Reshaping an Antibody Interface on an NFACT RNA-Binding Domain

The target is an NFACT RNA-binding domain-containing protein from a viral metagenome, and the binder is an antibody Fv. The site sets a mixed chemical problem. Greasy side chains lie beside a run of threonines, with acidic groups and a lysine close by. A binder has to cover the oily parts, satisfy the polar ones and place its charges with care.

Structures and binding effects alike were computed by a model, not measured, so whether any of these designs really binds is unknown. Each trial applied one or more mutations to the parent sequence, meaning the best design so far. The prefixes H: and L: mark the antibody's heavy and light chains, and residues without a prefix belong to the target. Numbering runs sequentially along each chain, not by an antibody scheme.

Target sequence: MSYKTEIKCIRGQNIIFYIGKCAAGNFDIIDLAEENDIWFHISNESSAHVIASIPENTDKKELKYIIKQGAILCKQHSRYKTSKQSTTIVFTKVKHVTKTTIPGTVIISEEKVVHI

Starting antibody: VH: QVQLQQPGAELVKPGTSMKLSCKASGYTFTAFLMHWVKQRPGQGLEWIGMIDPTLLTTKYNENFKSKATLTVDKSSSTAYMQFSSLTSEDSAVYYCVRELVPGKKKDKLNEYWGQGTTLTVSS VL: DIVLTQSPASLAVSLGQRATISCRASESLSLKDKNYLHWYQQKPGQPPKLLIFRASKLASGIPVRFSGSGSRTDFTLTINPVEADDVATYYCHQTLQAPLTFGSGTKLEIK

Co-folded model of the target and the binder:
Amino acid sequence: MSYKTEIKCIRGQNIIFYIGKCAAGNFDIIDLAEENDIWFHISNESSAHVIASIPENTDKKELKYIIKQGAILCKQHSRYKTSKQSTTIVFTKVKHVTKTTIPGTVIISEEKVVHI
Amino acid sequence: QVQLQQPGAELVKPGTSMKLSCKASGYTFTAFLMHWVKQRPGQGLEWIGMIDPTLLTTKYNENFKSKATLTVDKSSSTAYMQFSSLTSEDSAVYYCVRELVPGKKKDKLNEYWGQGTTLTVSS
Amino acid sequence: DIVLTQSPASLAVSLGQRATISCRASESLSLKDKNYLHWYQQKPGQPPKLLIFRASKLASGIPVRFSGSGSRTDFTLTINPVEADDVATYYCHQTLQAPLTFGSGTKLEIK
Repeated sequence: MSYKTEIKCIRGQNIIFYIGKCAAGNFDIIDLAEENDIWFHISNESSAHVIASIPENTDKKELKYIIKQGAILCKQHSRYKTSKQSTTIVFTKVKHVTKTTIPGTVIISEEKVVHI
Repeated sequence: QVQLQQPGAELVKPGTSMKLSCKASGYTFTAFLMHWVKQRPGQGLEWIGMIDPTLLTTKYNENFKSKATLTVDKSSSTAYMQFSSLTSEDSAVYYCVRELVPGKKKDKLNEYWGQGTTLTVSS
Repeated sequence: DIVLTQSPASLAVSLGQRATISCRASESLSLKDKNYLHWYQQKPGQPPKLLIFRASKLASGIPVRFSGSGSRTDFTLTINPVEADDVATYYCHQTLQAPLTFGSGTKLEIK
């Protein structure tokens, strides 16, 4: 499988997360995502891409919990999995993620960070 | 108009460190990957590495990993390649390259190269 | 590393004729039906200029007399008709995997 699917129950709602397992998988999860889904990556180094499928009409409070869980998954699928030190996770909407001519490599904008 | 401005020539002594610059203008600096390419006189092209100016992630040709460090300064829209401990084998023309991004806008379908810096390492 | 082998190393063609340059990759450059092979032109004292990307797509501002074809490991750049402005060295380049690599080049001359 070029990507993995994980489902997390967040405040009583099941949220789907996609995790790229390789360069092709990192592109595949972008292709299956909606424009307002959230993309996650480790800051300053190569990592698996994670995408949270965001339900319609998700409010800001609910979104904050989903972002925290997506960042945790991104860390869990990285070399920092067992690190107790804070890890900086970059995130943005999928509509701000553009594929490059190099498989698995993207350019992003409107990025934000969270520390976990 | 997109421009990648590099110094034309640099002359340095062996064993020194130095930083080559590539000043970008005419486009959103963080919207494109920046690559660096080496060319010795009369010879082919050798990819050094690339940097994502937003994520600050880098990828290197293993042959250059101990030789070169790629960085950016977003506030000045400038990409840098810093050399460690130069030797005569580092004498070459060095290009910065803005990769095209297959996308919606016409200017994203173009790739731009700096004019190159001729680095001479002379003892 | 993916090795790109270009042939011929040099080529002399009459004005108005067809020039054909080959690039063979040591591994398939195809992923999800896309070929990560690109063609560049370099004139003396100038940086390389992108002609063709993803095997067959014409870069912006490049004349249609340049075309690319091929897939997987075997690729061809065609210049038809050859004009005097085409005197240059031509390189193929792959972006499928790091290290990104170039072919050794083909010099085109007018005879």

Trial 1. With H:Asp52 to Asn and H:Asn110 to Lys in place, binding was predicted to rise, and both mutations were carried forward. H:Asp52, in CDR-H2, had only grazed Val106 and Ile107. The new Asn side chain hydrogen-bonded to the backbone of Val106. Losing a negative charge while gaining that bond may have helped. H:110, in CDR-H3, had no steady target contact before or after.

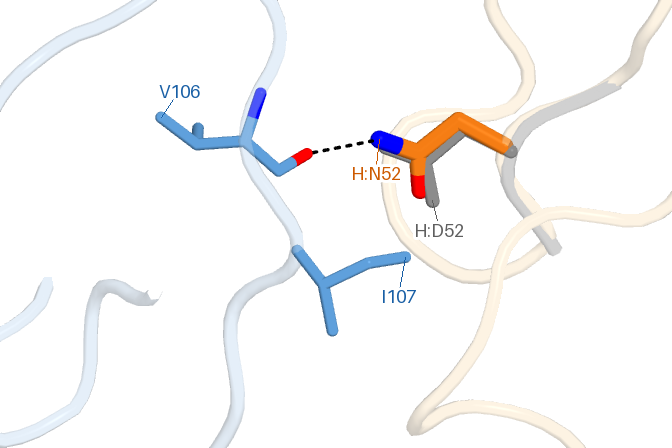
H:Asp52 to Asn beside target residues Val106 and Ile107, with the old side chain in gray, the new one in orange and the target in blue. Dashes in these pictures mark polar contacts in a single prediction; only those that persist from model to model count as bonds in the text.

Trial 2. Predicted affinity after H:Ala31 to Gly and H:Pro102 to Leu stood above that of the parent sequence, and the pair was kept. In CDR-H3, H:Pro102 had rested on Thr100 and Thr101. H:Leu102 held both, reached Lys99 as well, and formed a backbone-to-backbone hydrogen bond with it. The larger contact probably contributed. H:31, in CDR-H1, brushed Ile107 either way.

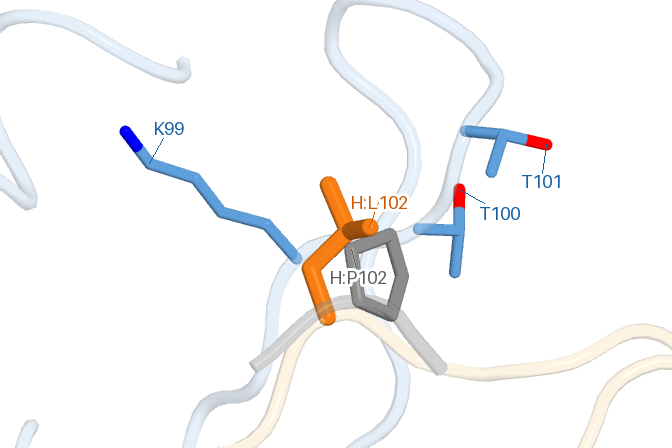
H:Pro102 to Leu against target residues Lys99, Thr100 and Thr101.

Trial 3. H:Leu100 to Ala with L:Asp33 to Gly — predicted call: worse. The parent sequence stayed as it was. H:Leu100, in CDR-H3, had packed against Thr101, and the shorter Ala only skimmed it. L:33, in CDR-L1, had no steady contact in either form. Contacts from H:Leu55 to His41 and from L:Tyr36 to Thr101 also disappeared. Lost hydrophobic bulk is a plausible cause, but the two mutations were not separated.

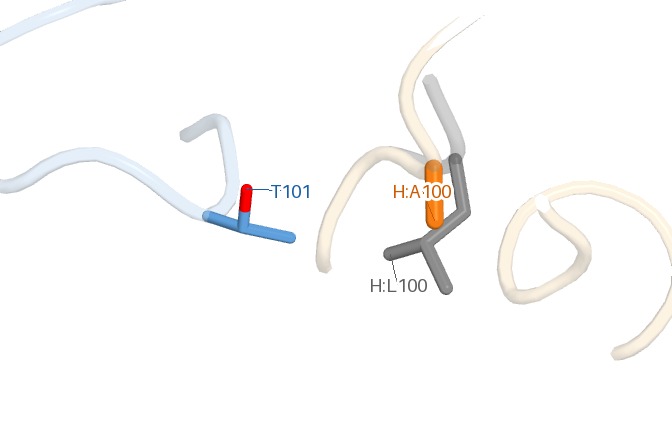
H:Leu100 to Ala next to target residue Thr101.

Trial 4. With H:Leu102 to Asp, L:Lys32 to Ser and L:Asp33 to Gly in place, binding was predicted to fall, and none was adopted. H:Asp102 gave up the backbone bond and kept only a glancing touch on Lys99. In CDR-L1, L:Lys32 had formed a salt bridge with Asp28, which the uncharged Ser could not replace. Either loss could account for the drop.

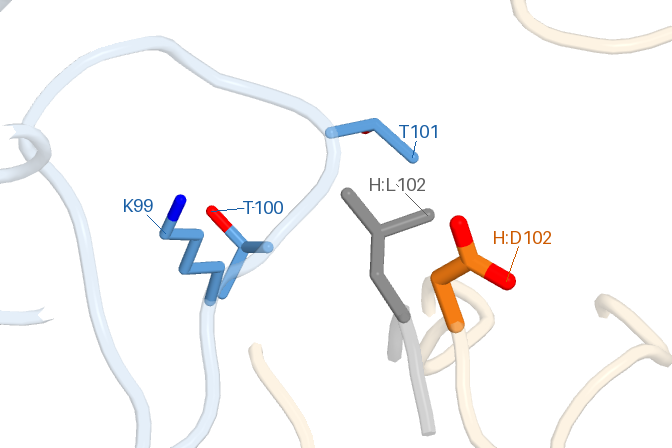
H:Leu102 to Asp near target residues Lys99, Thr100 and Thr101.

Trial 5. Predicted affinity after H:Pro53 to Asp and L:Leu31 to Arg stood far below that of the parent sequence, which was retained. L:Leu31, in CDR-L1, had covered Ala24 and Pro103, whereas the Arg made no steady contact. H:Pro53, in CDR-H2, had only brushed Ile107, and Asp lost even that. A charged side chain probably suits the greasy Ala24 and Pro103 surface poorly. A new salt bridge from H:Lys74 to Glu111 did not make up the difference.

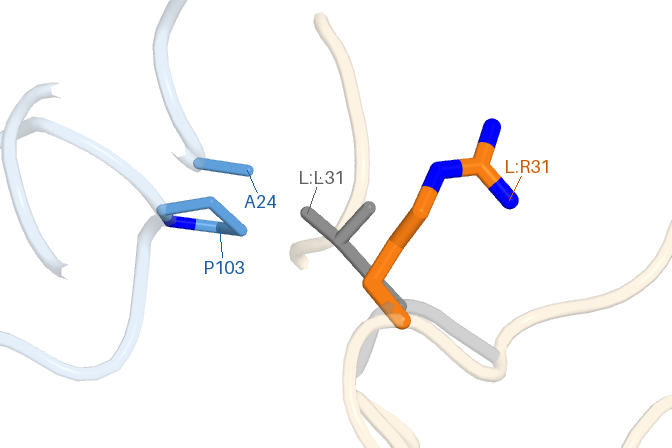
L:Leu31 to Arg by target residues Ala24 and Pro103.

Trial 6. H:Thr54 to Ser, L:Leu31 to Phe, L:Tyr36 to Leu and L:Leu96 to Phe — predicted call: better. All four entered the parent sequence. L:Phe31 covered Ala23, Ala24, Phe27 and Pro103, a wider area than Leu had reached. In CDR-H2, the H:Ser54 side chain hydrogen-bonded to the backbone of Ile108. L:Leu36, in CDR-L1, kept Pro103 but gave up Thr101, and L:96, in CDR-L3, grazed Pro103 as before. The broad aromatic contact is a likely contributor, though no single change can be credited.

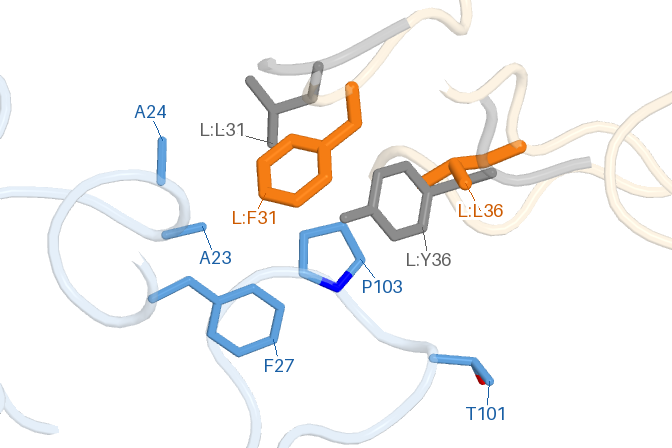
L:Leu31 to Phe and L:Tyr36 to Leu around target residues Ala23, Ala24, Phe27, Thr101 and Pro103.

Trial 7. With H:Thr57 to Ile and L:Leu36 to Tyr in place, binding was predicted to fall, so the parent sequence stood. H:57, in CDR-H2, lay against Asn44 and Glu45 in both forms. L:Tyr36 regained Thr101 while keeping Pro103. Elsewhere, H:His35 and H:Met50 lost their contacts with Ile102, which may have outweighed that gain. The trial does not show which mutation was responsible.

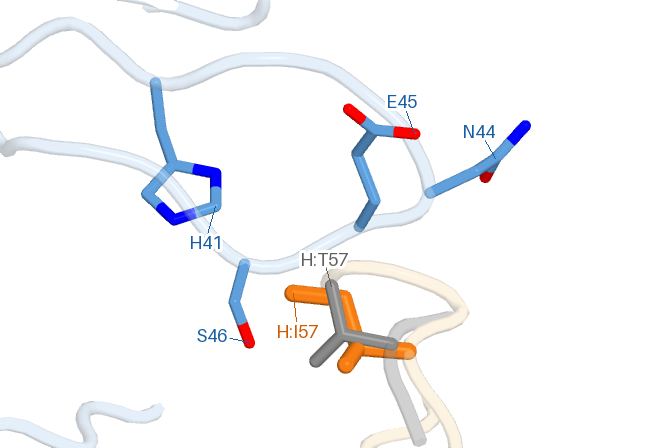
H:Thr57 to Ile beside target residues His41, Asn44, Glu45 and Ser46.

Trial 8. Predicted affinity after H:Thr57 to Ile, H:Glu99 to Asp and H:Leu100 to Ala stood above that of the parent sequence, and all three were carried forward. H:Ile57 kept its contacts with Asn44 and Glu45. In CDR-H3, the shorter acid H:Asp99 preserved the hydrogen bond to Thr101, while H:Ala100 merely skimmed Thr100 and Thr101. H:Leu102 regained its backbone bond with Lys99, a possible source of the gain. Ile57 was therefore acceptable in this combination, despite Trial 7.

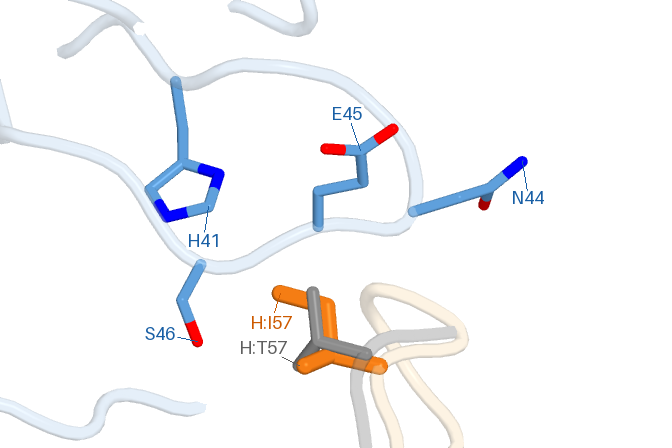
H:Thr57 to Ile, introduced with two CDR-H3 changes, beside target residues His41, Asn44, Glu45 and Ser46.

Trial 9. H:Gly31 to Ser, H:Leu56 to Gly and H:Asp99 to Glu — predicted call: far worse. The parent sequence was unchanged. H:31 and H:56 touched the target only lightly, before and after. H:Glu99 actually gained contacts, adding a bond to the backbone of Thr101 and packing on Ile102. The listed contacts therefore do not explain the fall.

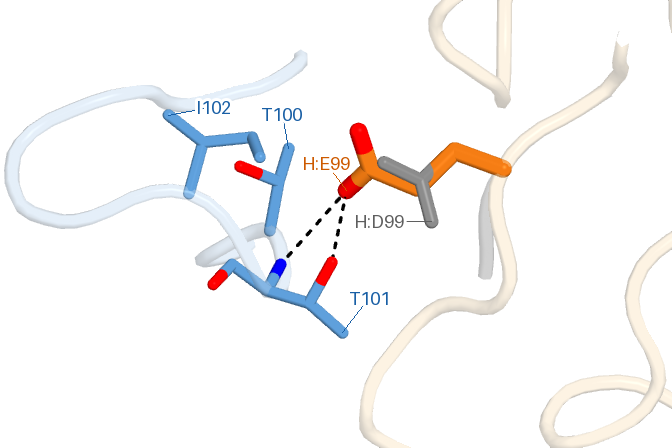
H:Asp99 to Glu near target residues Thr100, Thr101 and Ile102.

Trial 10. With H:Lys108 to Asp, L:Phe31 to Leu and L:Leu36 to Tyr in place, binding was predicted to fall, and the mutations were dropped. L:Leu31 kept Ala24 and Pro103 but gave up Ala23 and Phe27, so the smaller side chain may have cost something. L:36 stayed on Pro103, and H:108, in CDR-H3, had no steady contact in either form.

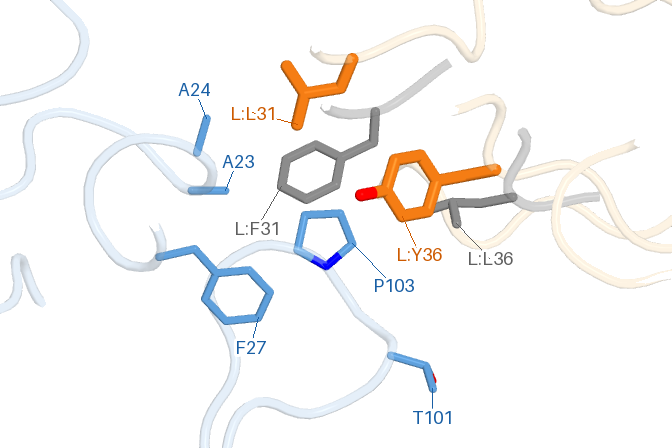
L:Phe31 to Leu and L:Leu36 to Tyr around target residues Ala23, Ala24, Phe27, Thr101 and Pro103.

Trial 11. Predicted affinity after H:Gly31 to Ala and H:Ile57 to Asn stood below that of the parent sequence, which was kept. H:Asn57 still lay on Asn44 and Glu45, and H:31 still just brushed Ile107. Contacts were lost from H:Ser54 to Ile107 and from L:Leu100, in CDR-L3, to Ile102. Those losses might explain the result, but neither mutation was tested alone.

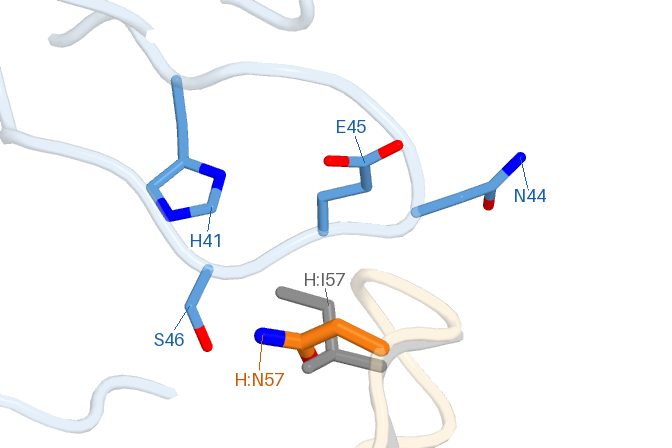
H:Ile57 to Asn beside target residues His41, Asn44, Glu45 and Ser46.

Trial 12. H:Asn52 to Asp with H:Ile57 to Leu — predicted call: worse. Neither was adopted. Asp at H:52 lost the hydrogen bond to the backbone of Val106, reversing the change seen in Trial 1. H:Leu57 kept Glu45 but let go of Asn44. The missing bond is a reasonable suspect, with some doubt because H:57 changed too.

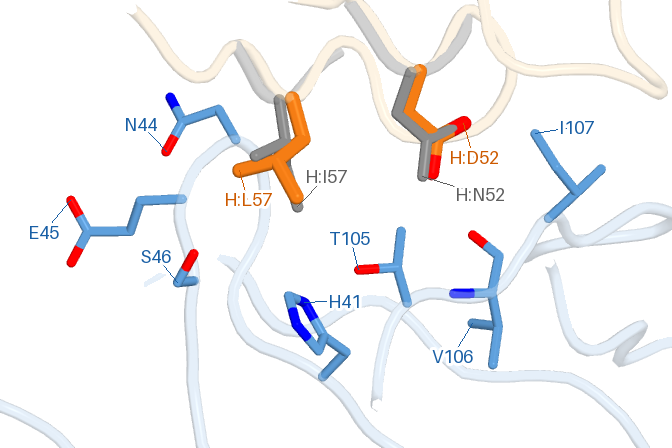
H:Asn52 to Asp and H:Ile57 to Leu among target residues His41, Asn44, Glu45, Ser46, Thr105, Val106 and Ile107.

Trial 13. With H:Ile57 to Thr, L:Phe31 to Leu and L:Lys32 to Thr in place, binding was predicted to fall, and the parent sequence stayed. L:Thr32 had no steady contact, so the salt bridge with Asp28 was gone. L:Leu31 retained only Pro103, while H:Thr57 kept both Asn44 and Glu45. The lost charge pairing probably mattered, alongside the smaller contact at L:31.

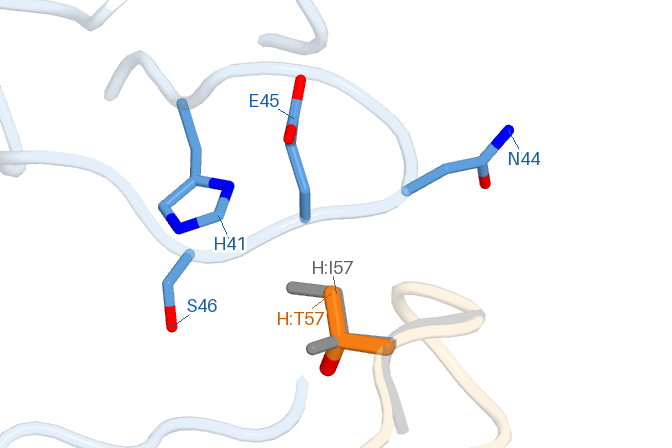
H:Ile57 to Thr beside target residues His41, Asn44, Glu45 and Ser46.

Trial 14. Predicted affinity after H:Ala100 to Lys, L:Lys34 to Ile, L:Lys57 to Thr and L:Phe96 to Val stood about level with that of the parent sequence, which was kept. H:Lys100 packed on Thr101, but H:Asp99 lost its hydrogen bond to the same residue. These effects may have offset each other. L:34 and L:57 had no steady contact throughout, and L:96 still grazed Pro103.

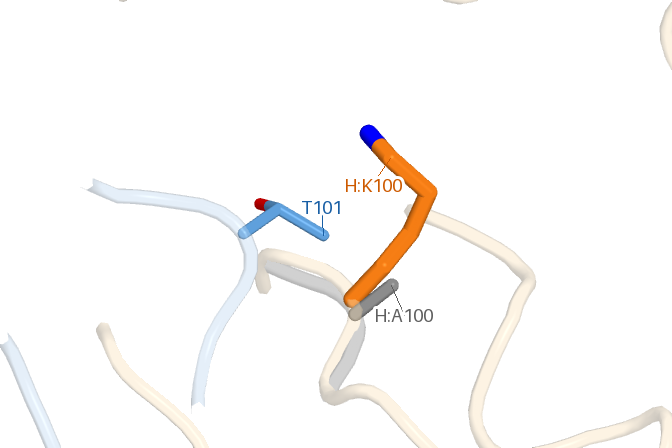
H:Ala100 to Lys next to target residue Thr101.

Trial 15. H:Met50 to Tyr, L:Ala59 to Leu and L:Phe96 to Leu — predicted call: better. All three were carried forward. H:Met50, in CDR-H2, had packed on Ile102, whereas Tyr only grazed Ile102 and Thr105. L:59 had no steady contact, and L:96 still brushed Pro103. The gain may instead reflect L:Lys32, which added a salt bridge with Asp31 and packed on Ala24, despite lying close to the like-charged Lys99.

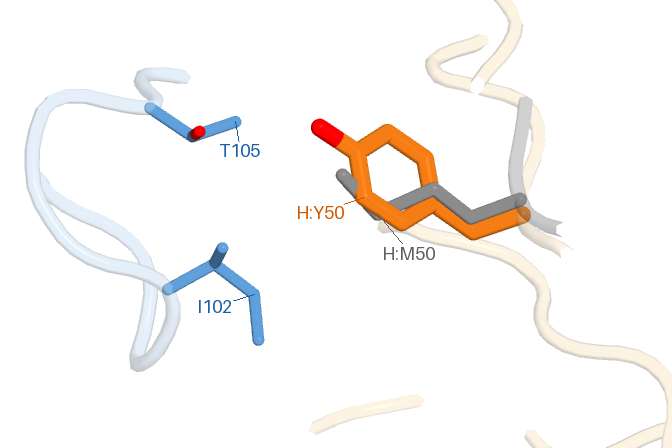
H:Met50 to Tyr near target residues Ile102 and Thr105.

Trial 16. With H:Leu33 to Ile and L:Thr95 to Asp in place, binding was predicted to fall, and neither was kept. H:Leu33, in CDR-H1, had packed on Thr100, Ile102 and Thr105, but Ile held only Thr100. In CDR-L3, L:Thr95 had rested on Ile102, and Asp merely skimmed that area. Lost contact with Ile102 is a likely factor, though the two mutations remain unseparated.

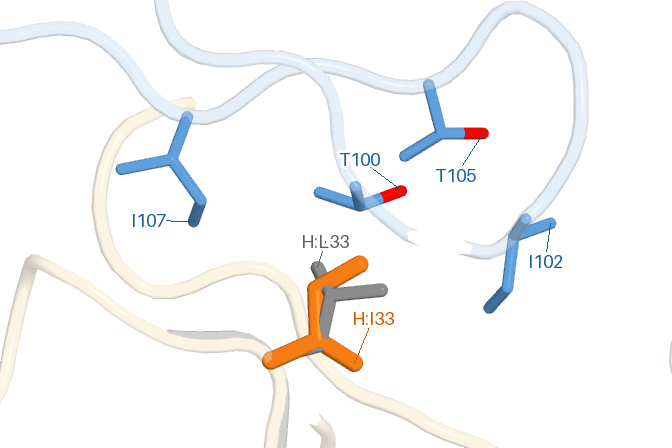
H:Leu33 to Ile among target residues Thr100, Ile102, Thr105 and Ile107.

The best design overall was the one produced by Trial 15. It was predicted to bind far better than the starting antibody, and the model was confident in its interface.

Final antibody: VH: QVQLQQPGAELVKPGTSMKLSCKASGYTFTGFLMHWVKQRPGQGLEWIGYINPSLLITKYNENFKSKATLTVDKSSSTAYMQFSSLTSEDSAVYYCVRDAVLGKKKDKLKEYWGQGTTLTVSS VL: DIVLTQSPASLAVSLGQRATISCRASESLSFKDKNLLHWYQQKPGQPPKLLIFRASKLLSGIPVRFSGSGSRTDFTLTINPVEADDVATYYCHQTLQAPLTFGSGTKLEIK

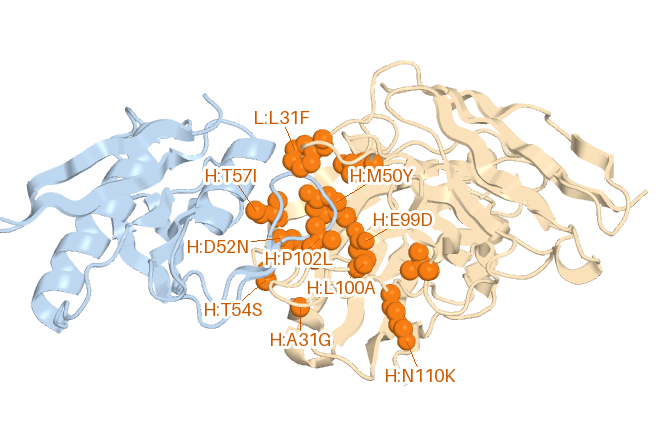
The whole final complex, with the target in pale blue, the antibody in pale orange and the side chains that differ from the start shown as orange spheres.

What this target wants from a binder, as far as the predictions go, is hydrophobic cover combined with a few well-placed polar groups. On the light chain, they favor a broad aromatic at L:31 against Ala23, Ala24, Phe27 and Pro103. Leu there appeared only in weaker variants of the later parent, and Arg in a much weaker one. They also favor Lys at L:32, facing Asp28 and Asp31, since both uncharged replacements came with losses. Leu at L:36 looks preferable to Tyr, though Tyr never returned alone.

On the heavy chain, the predictions favor Leu at H:33 and H:102, and Asn rather than Asp at H:52, where the trials agreed in both directions. Ser at H:54 and Asp at H:99 supply hydrogen bonds in the final model, but neither was isolated. Ile at H:57 belongs to the best design, and Asn, Leu and Thr there all accompanied declines. Position H:100 depends more on its surroundings, as Ala featured in both a loss and a gain, and Lys in a draw.

The predictions advise against acidic side chains at H:52, H:102 and L:95, and against breaking the Lys pairing at L:32. Because every trial combined mutations, these remain preferences to test singly, not settled rules.